# Designing a minibinder against a GyrI-like protein

The target is a GyrI-like domain-containing protein from Actinomycetota.

Target sequence: MDAAPTTEPSLIDTDEVTTAVVHGVVPMAEIVAFFDSSFSEVAAALADQGIAPAGPAFARYAGPPGATADLEVGFPTHDPVSPHGEVRPGSLPAARVARTVHAGGFDGLGEAWASLGAWIDAQGLTPGPDLWEVYVTEPTPDMDPADLRTELSWTVRSA

Starting binder: QNYFFDIAIGAADFYLMLLKSPKGKEYRERFKRLLKDFDDLSEEEQEEVFEELKELEDEFLRQ

This is the structural model for those sequences.
């Protein structure tokens, strides 16, 4: 009987990705309300402007959260969105990142990020200023939580 | 244990799951209620909220 191996993180070079986002600096108590309004507003702006999302939803953090989260949430796009309400065009950086895929629900994501940070240190690198998670699986009401996948990316710098 | 980090980093994944479900409105409201006043809670109370959020996710996925 073999357990499935855990996917070891890797280093990759990413291209810049155009995005449509809402940005906030949000205390924990407001984080769910922020997601609620922000993903809906981005989706509505894209639909109104005839822009299709180029991939799954994501959240980008300006450093690991503390008492507040400094984040952007939204979707990648092929073309920049025109500003509308709180929605702005943005980008995910062209950067060297440490990347892994987390299997499972949200309650394990903190440990996955911590492990990715430790892995970066073990490579002799320094964690950079940006990290983002891409919600790769499309959730359904009948989905087994073990089938959820979240792609984690954390920029790196030389030590 | 830094429960703020765990909840903030992961909350969007659970939230997006809830959007796609017919029961999702109820669970989104319960998620918001569990986090109400989180920043003012003691460490012990924050741990209890985190455990309740884990149970909420498990409950939703069993349905």
């Amino acid at each position: 009987m073999d357990a499935a191996p855990t996917t070891e993180p890797s280093l990759i070079d990413t291209d810049e990705v155009t995005t449509a986002v809402v940005h906030g600096v949000v205390p924990m108590a407001e984080i769910v309300a922020f997601f609620d309004s922000s993903f809906s507003e981005v989706a509505a702006a894209l639909a109104d402007q005839g822009i299709a999302p180029a991939g799954p939803a994501f959240a980008r953090y300006a450093g690991p959260p503390g008492a507040t989260a400094d984040l952007e949430v939204g979707f990648p796009t092929h073309d920049p969105v025109s500003p509308h309400g709180e929605v702005r065009p943005g980008s995910l950086p062209a950067a060297r990142v440490a990347r892994t895929v987390h299997a499972g629900g949200f309650d394990g994501l903190g440990e996955a990020w911590a492990s990715l940070g430790a892995w970066i240190d073990a490579q002799g690198l320094t964690p950079g200023p940006d990290l983002w998670e891409v919600y790769v699986t499309e959730p359904t009401p009948d989905m087994d939580p073990a089938d959820l996948r979240t792609e984690l990316s954390w920029t790196v710098r030389s030590a | 244990q830094n429960y703020f980090f765990d909840i903030a980093i992961g909350a969007a994944d659970f939230y997006l799951m809830l959007l796609k479900s017919p029961k999702g409105k109820e669970y989104r409201e319960r998620f918001k209620r569990l986090l109400k006043d989180f920043d003012d809670l003691s460490e012990e109370e924050q741990e209890e909220v985190f455990e309740e959020l884990k149970e909420l996710e498990d409950e939703f996925l069993r349905q």

All structures here are computed, so every effect on binding is a prediction rather than a measurement.

## Trial 1: Phe4→Tyr, Phe14→Leu, Lys20→Ala, Leu61→Tyr

What do these four mutations do to the starting binder?

Prediction: They are predicted to boost binding greatly, and this variant becomes the current lead. Binder Tyr4, Leu14 and Tyr61 keep their predecessors' partners, while Ala20 trades a salt bridge with target Glu138 for contact with Pro139 and Thr140. Binder Phe50, Leu53 and Lys54 now gather around target Phe106, perhaps because the smaller Leu14 leaves room, though no mutation can be credited alone.

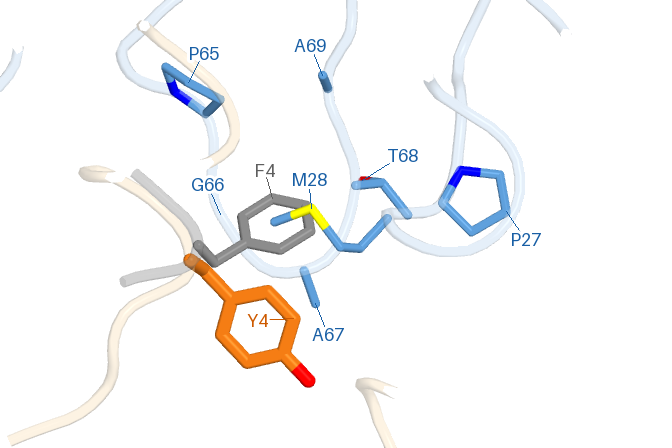
Phe4→Tyr near target Met28, Gly66 and Ala67, with the old side chain gray, the new orange and the target blue. Dashes in these pictures mark polar contacts in a single prediction; the description keeps to bonds found in a majority of the models.

## Trial 2: Tyr4→Trp, Phe5→Asn, Ala8→Ile, Ile9→Tyr

What follows from reshaping the binder's first helix and adjoining loop?

Prediction: This is predicted to be severely damaging, so the current lead stays. No reliable bound structure emerges. Binder Phe5, Ala8 and Ile9 normally surround target Pro65, and polar asparagine or added bulk may spoil that fit.

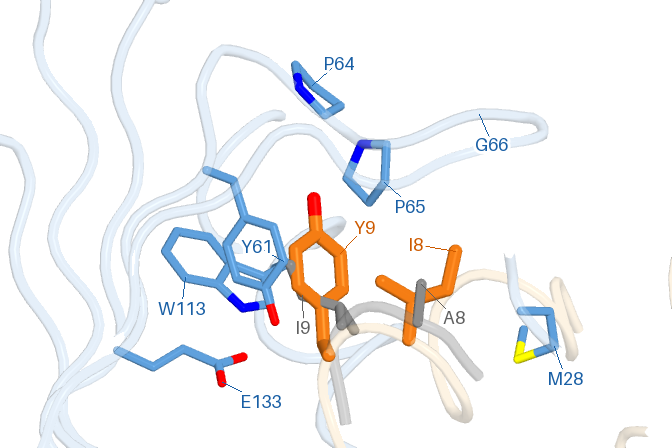
Ile9→Tyr and Ala8→Ile near target Tyr61, Pro65 and Trp113.

## Trial 3: Ile9→Trp, Leu53→Thr

How does the binder respond to tryptophan at 9 and threonine at 53?

Prediction: The pair is predicted to diminish binding sharply. The variant cannot be placed with confidence. Tryptophan may overfill isoleucine's place against target Tyr61, Pro65 and Trp113, while threonine would offer target Phe106 less hydrophobic surface.

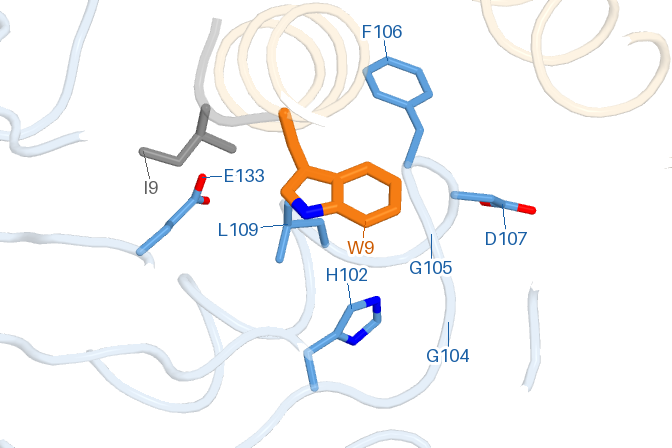
Ile9→Trp, overlaid on the earlier pose, near target Phe106, Leu109 and Glu133.

## Trial 4: Ala11→Asp, Ala12→Trp

What if two binder alanines give way to an acid and an aromatic?

Prediction: The mutations are predicted to be very damaging. How the variant would sit is uncertain. Both alanines lie against target Phe35, where a buried charge or a large ring is plausibly hard to accommodate.

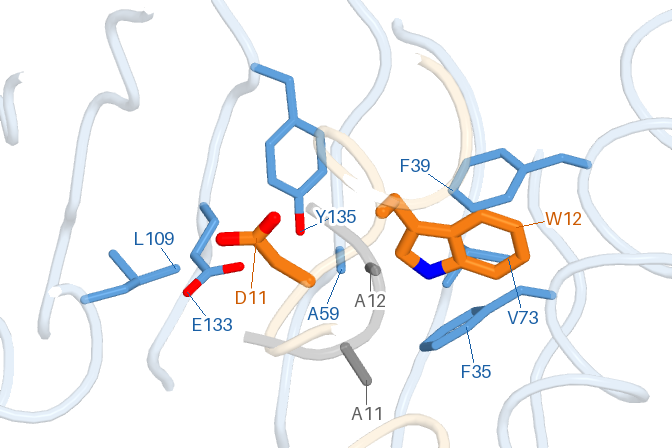
Ala12→Trp and Ala11→Asp, overlaid on the earlier pose, near target Phe35 and Tyr135.

## Trial 5: Ala12→Arg, Tyr61→Leu

How does arginine at binder position 12 fare, with leucine restored at 61?

Prediction: Binding is predicted to diminish greatly. Without a dependable model of the complex, the cause is unclear. Arginine would bring bulk and charge to alanine's spot by target Phe35 and Tyr135, and target Pro145 would lose its aromatic partner.

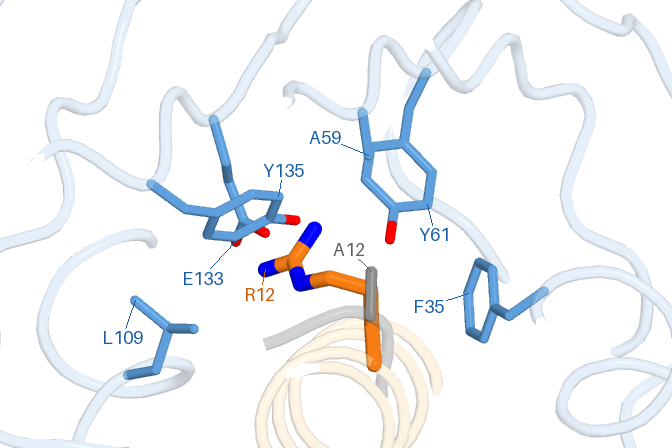
Ala12→Arg, overlaid on the earlier pose, near target Phe35, Glu133 and Tyr135.

## Trial 6: Tyr4→Gln, Ile9→Phe

What happens when the binder loses a ring at 4 and gains one at 9?

Prediction: The exchange is predicted to be damaging. Binder Gln4 keeps target Met28 and Gly66 but loses Ala67. Binder Phe9 additionally reaches target Leu131, yet its neighbour Phe5 leaves target Pro65, suggesting that the new ring disturbs nearby packing.

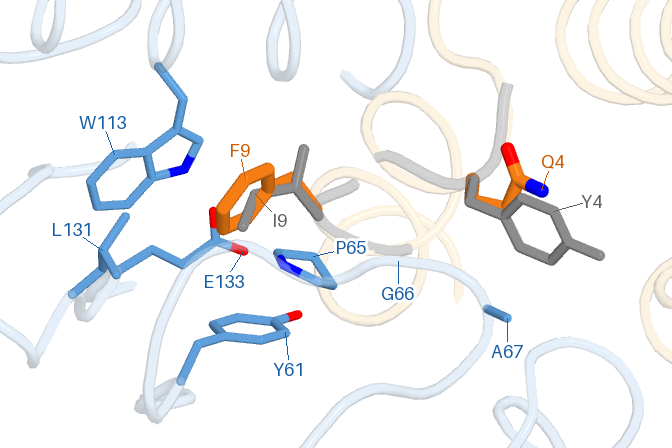
Ile9→Phe and Tyr4→Gln near target Pro65, Ala67 and Trp113.

## Trial 7: Ala12→Leu, Lys36→Tyr

What do leucine at 12 and tyrosine at 36 do to the binder?

Prediction: They are predicted to diminish binding substantially. Binder Leu12 adds contacts with target Phe39 and Ala59, but binder Ala11 loses target Ile31. Position 36 only grazes target Ala29 either way, so crowding at 12 seems the likelier cause.

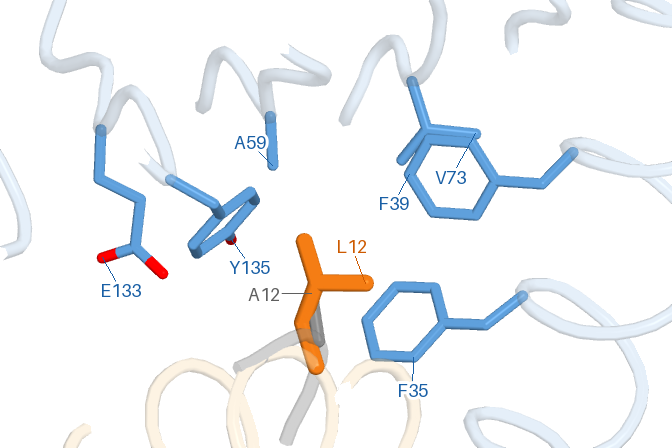
Ala12→Leu among target Phe35, Phe39, Ala59 and Tyr135.

## Trial 8: Tyr4→Phe, Ile9→Phe

How does phenylalanine fare at both binder positions?

Prediction: This combination is predicted to be highly damaging. Binder Phe4 retains tyrosine's contacts, and Phe9 extends to target Leu109 and Glu133. Elsewhere some contacts form while binder Ala11, Ser21 and Leu35 lose theirs, so the ring at 9 may shift the binder's seating.

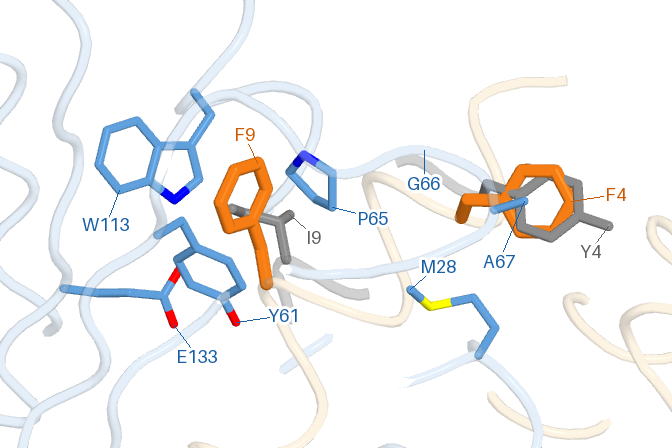
Ile9→Phe and Tyr4→Phe near target Met28, Tyr61 and Trp113.

## Trial 9: Ile9→Met, Asp39→Asn

What do methionine and asparagine do in these binder loops?

Prediction: The pair is predicted to be advantageous and joins the current lead. Binder Asp39 had no stable partner, whereas Asn39 hydrogen-bonds to the backbone of target Met28, Ala29 and Ala67, plausibly because an amide can donate as well as accept. Flexible Met9 keeps isoleucine's contacts and reaches target Glu133, which also gains a hydrogen bond from the backbone of binder Gly10.

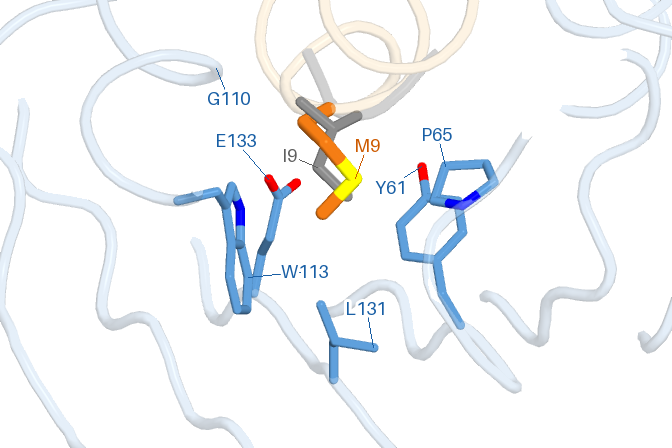
Ile9→Met near target Tyr61, Pro65, Trp113 and Glu133.

## Trial 10: Tyr4→Leu, Asp37→His

What comes of giving the binder leucine at 4 and histidine at 37?

Prediction: Binding is predicted to diminish markedly, leaving the current lead in place. Binder Leu4 misses target Ala67, and His37 loses aspartate's faint contact with target Ala29. The hydrogen bond from binder Gly10 to target Glu133 also disappears, which may add to the cost.

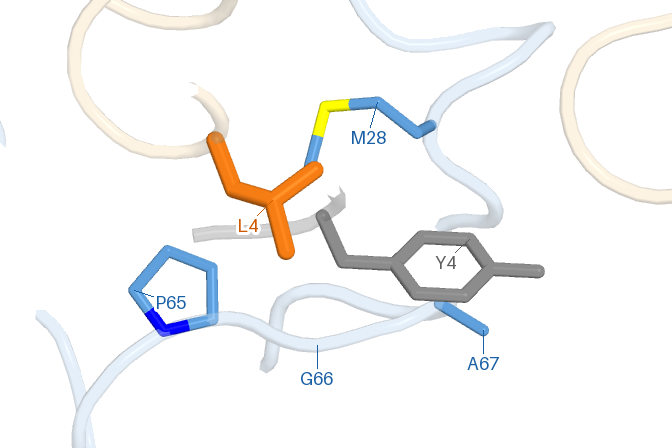
Tyr4→Leu beside target Met28, Gly66 and Ala67.

## Trial 11: Ile7→Val, Asp13→Gln

What if binder position 7 shrinks and position 13 loses its charge?

Prediction: These mutations are predicted to boost binding, and both enter the current lead. Binder Val7 settles against target Met28, which isoleucine only brushed. Binder Gln13 stays on target Tyr135 but gives up a hydrogen bond to Thr150. Closer packing or removal of a partly buried charge may outweigh that loss.

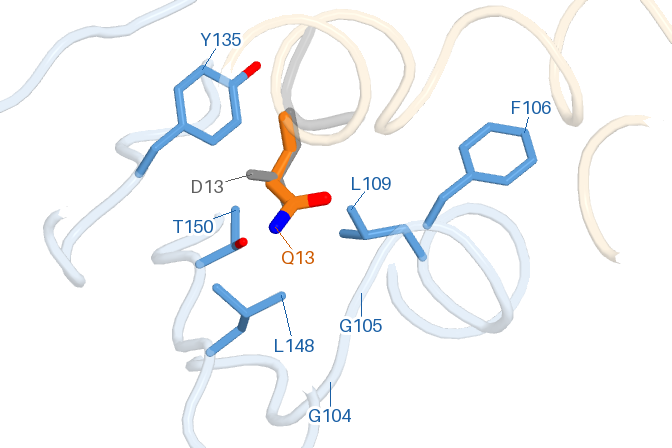
Asp13→Gln near target Tyr135 and Thr150.

## Trial 12: Leu16→Phe, Asn39→Leu

How do a ring at 16 and a hydrophobic residue at 39 affect the binder?

Prediction: Together they are predicted to be damaging. Binder Phe16 adds target Ala57, but neighbouring Tyr15 loses target Val32 and Phe39. Binder Leu39 touches target Ala67 without replacing asparagine's hydrogen bonds, which probably contributes.

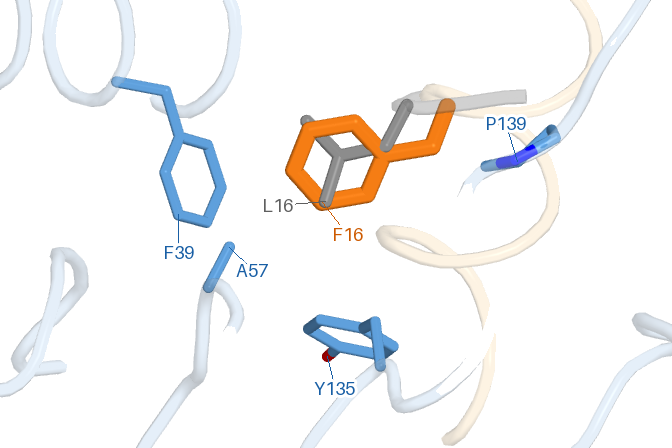
Leu16→Phe near target Phe39, Ala57 and Tyr135.

## Trial 13: Gln13→Leu, Phe38→Leu

What does leucine do at binder positions 13 and 38?

Prediction: The pair is predicted to be tolerated, with binding essentially unchanged, and is not carried forward. Binder Leu13 keeps target Tyr135 and adds Gly105, while binder Leu38 covers target Met28 and Ala29 as phenylalanine did. Neither the amide nor the ring appears essential.

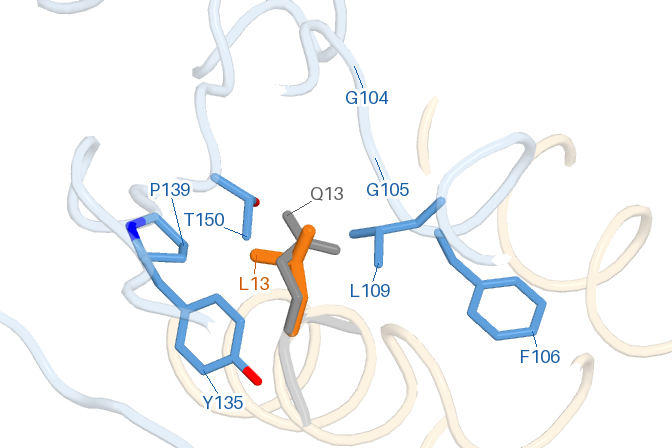
Gln13→Leu near target Gly105 and Tyr135.

## Trial 14: Tyr4→Leu, Leu53→Val

What happens when both binder side chains get smaller?

Prediction: The mutations are predicted to diminish binding. Both positions keep their partners, binder Lys54 gains a salt bridge with target Asp107, and binder Ala12 loses target Phe39. These contacts do not clearly explain the result.

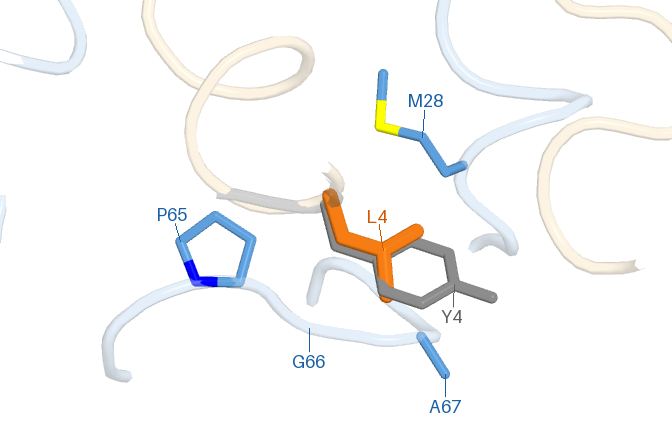
Tyr4→Leu near target Met28, Pro65, Gly66 and Ala67.

## Trial 15: Ala11→Met, Gln13→Arg

How do longer side chains fare in the binder's second helix?

Prediction: They are predicted to be severely damaging. Binder Met11 adds target Ile31 and Phe106, and Arg13 adds target Leu148. However, binder Leu14 loses target Phe106 and binder Gly10 loses its hydrogen bond, suggesting that the newcomers displace useful interactions.

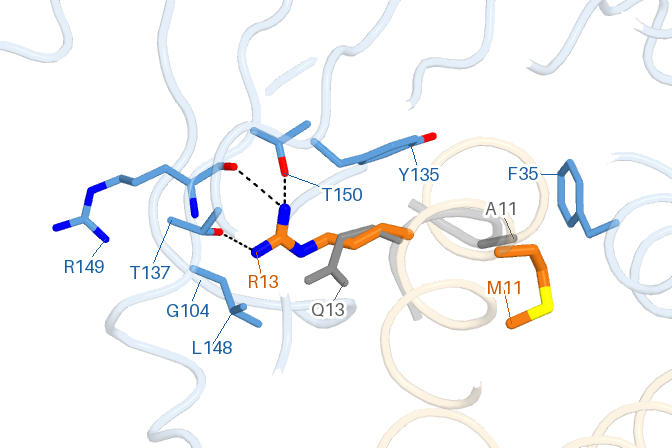
Gln13→Arg and Ala11→Met near target Phe35, Tyr135 and Leu148.

## Trial 16: Glu57→Met, Tyr61→Leu

What if the binder's last helix becomes less polar?

Prediction: This is predicted to diminish binding. Binder Met57 still touches target Phe106 but forfeits glutamate's hydrogen bonds to the backbone of Phe106 and Asp107, a likely cost. Binder Leu61 remains against target Pro145, though losing the ring may matter too.

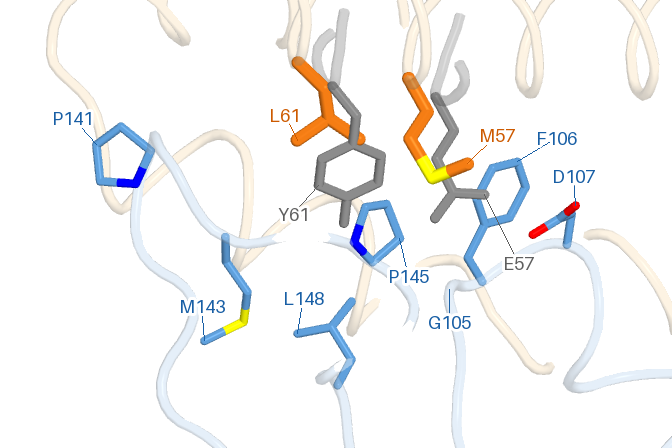
Glu57→Met and Tyr61→Leu near target Phe106, Asp107 and Pro145.

## Trial 17: Phe5→Asp, Asn39→Tyr

How does the binder take aspartate at 5 and tyrosine at 39?

Prediction: The pair is predicted to be very damaging. Binder Phe5 rested against target Pro64, Pro65, Gly110 and Trp113, whereas Asp5 merely skims Gly110. Binder Tyr39 swaps hydrogen bonds for packing against target Met28, Gly66 and Ala67, apparently displacing binder Tyr4.

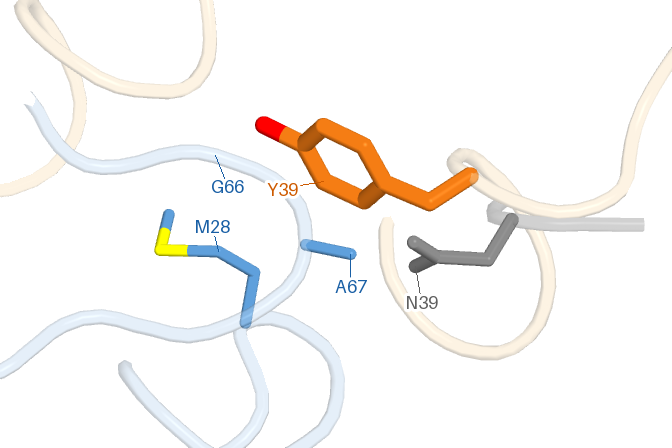
Asn39→Tyr near target Met28, Gly66 and Ala67, with the old binder overlaid on the new pose.

## Trial 18: Gly10→Ala, Leu53→Met

What follows from adding a methyl group at binder position 10 and placing methionine at 53?

Prediction: Binding is predicted to diminish, so the current lead stands. Binder Ala10 touches target Phe106 but loses the backbone hydrogen bond to target Glu133, perhaps because that loop shape suits glycine. Binder Met53 keeps leucine's contact with Phe106.

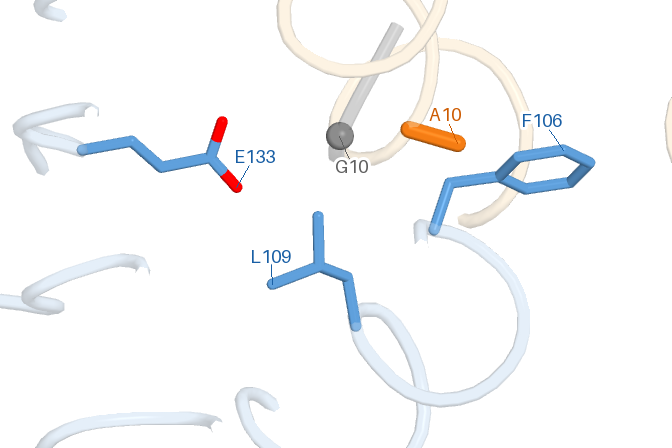
Gly10→Ala near target Phe106, Leu109 and Glu133.

## Which design is best overall?

The lead from trial 11 is predicted to bind far better than the start. It carries Phe4→Tyr, Ile7→Val, Ile9→Met, Asp13→Gln, Phe14→Leu, Lys20→Ala, Asp39→Asn and Leu61→Tyr.

Final binder: QNYYFDVAMGAAQLYLMLLASPKGKEYRERFKRLLKDFNDLSEEEQEEVFEELKELEDEFYRQ

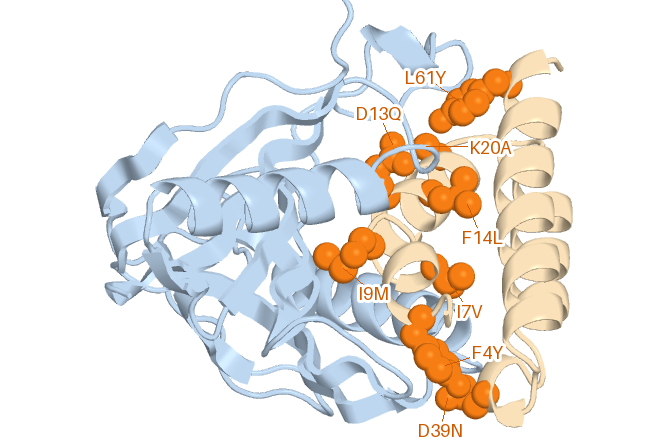
The final complex, with the target pale blue, the binder pale orange and mutated side chains as orange spheres.

## What does this target want from a binder?

Mutations always came in groups, so individual preferences are inferred. The predictions favor hydrophobic side chains sized to fit: binder Tyr4 and Val7 against target Met28, binder Phe5 and flexible Met9 against target Pro65 and Trp113, and binder Leu14, Phe50 and Leu53 around target Phe106. Binder Tyr61 suits target Pro145. Small residues are favored at binder Gly10, by target Glu133, and at Ala11 and Ala12, against target Phe35.

The predictions also favor polar partners for the backbone of target loops, supplied by binder Asn39 and Glu57. Binder position 13 accepts uncharged glutamine or leucine, and 38 accepts phenylalanine or leucine.

They disfavor aromatics at binder position 9, bulk or charge at 11 and 12, small polar residues at 5, replacing Tyr4, and giving up the hydrogen bonds at 39 or 57. Extra contacts from a larger side chain are not expected to help when its neighbours lose theirs.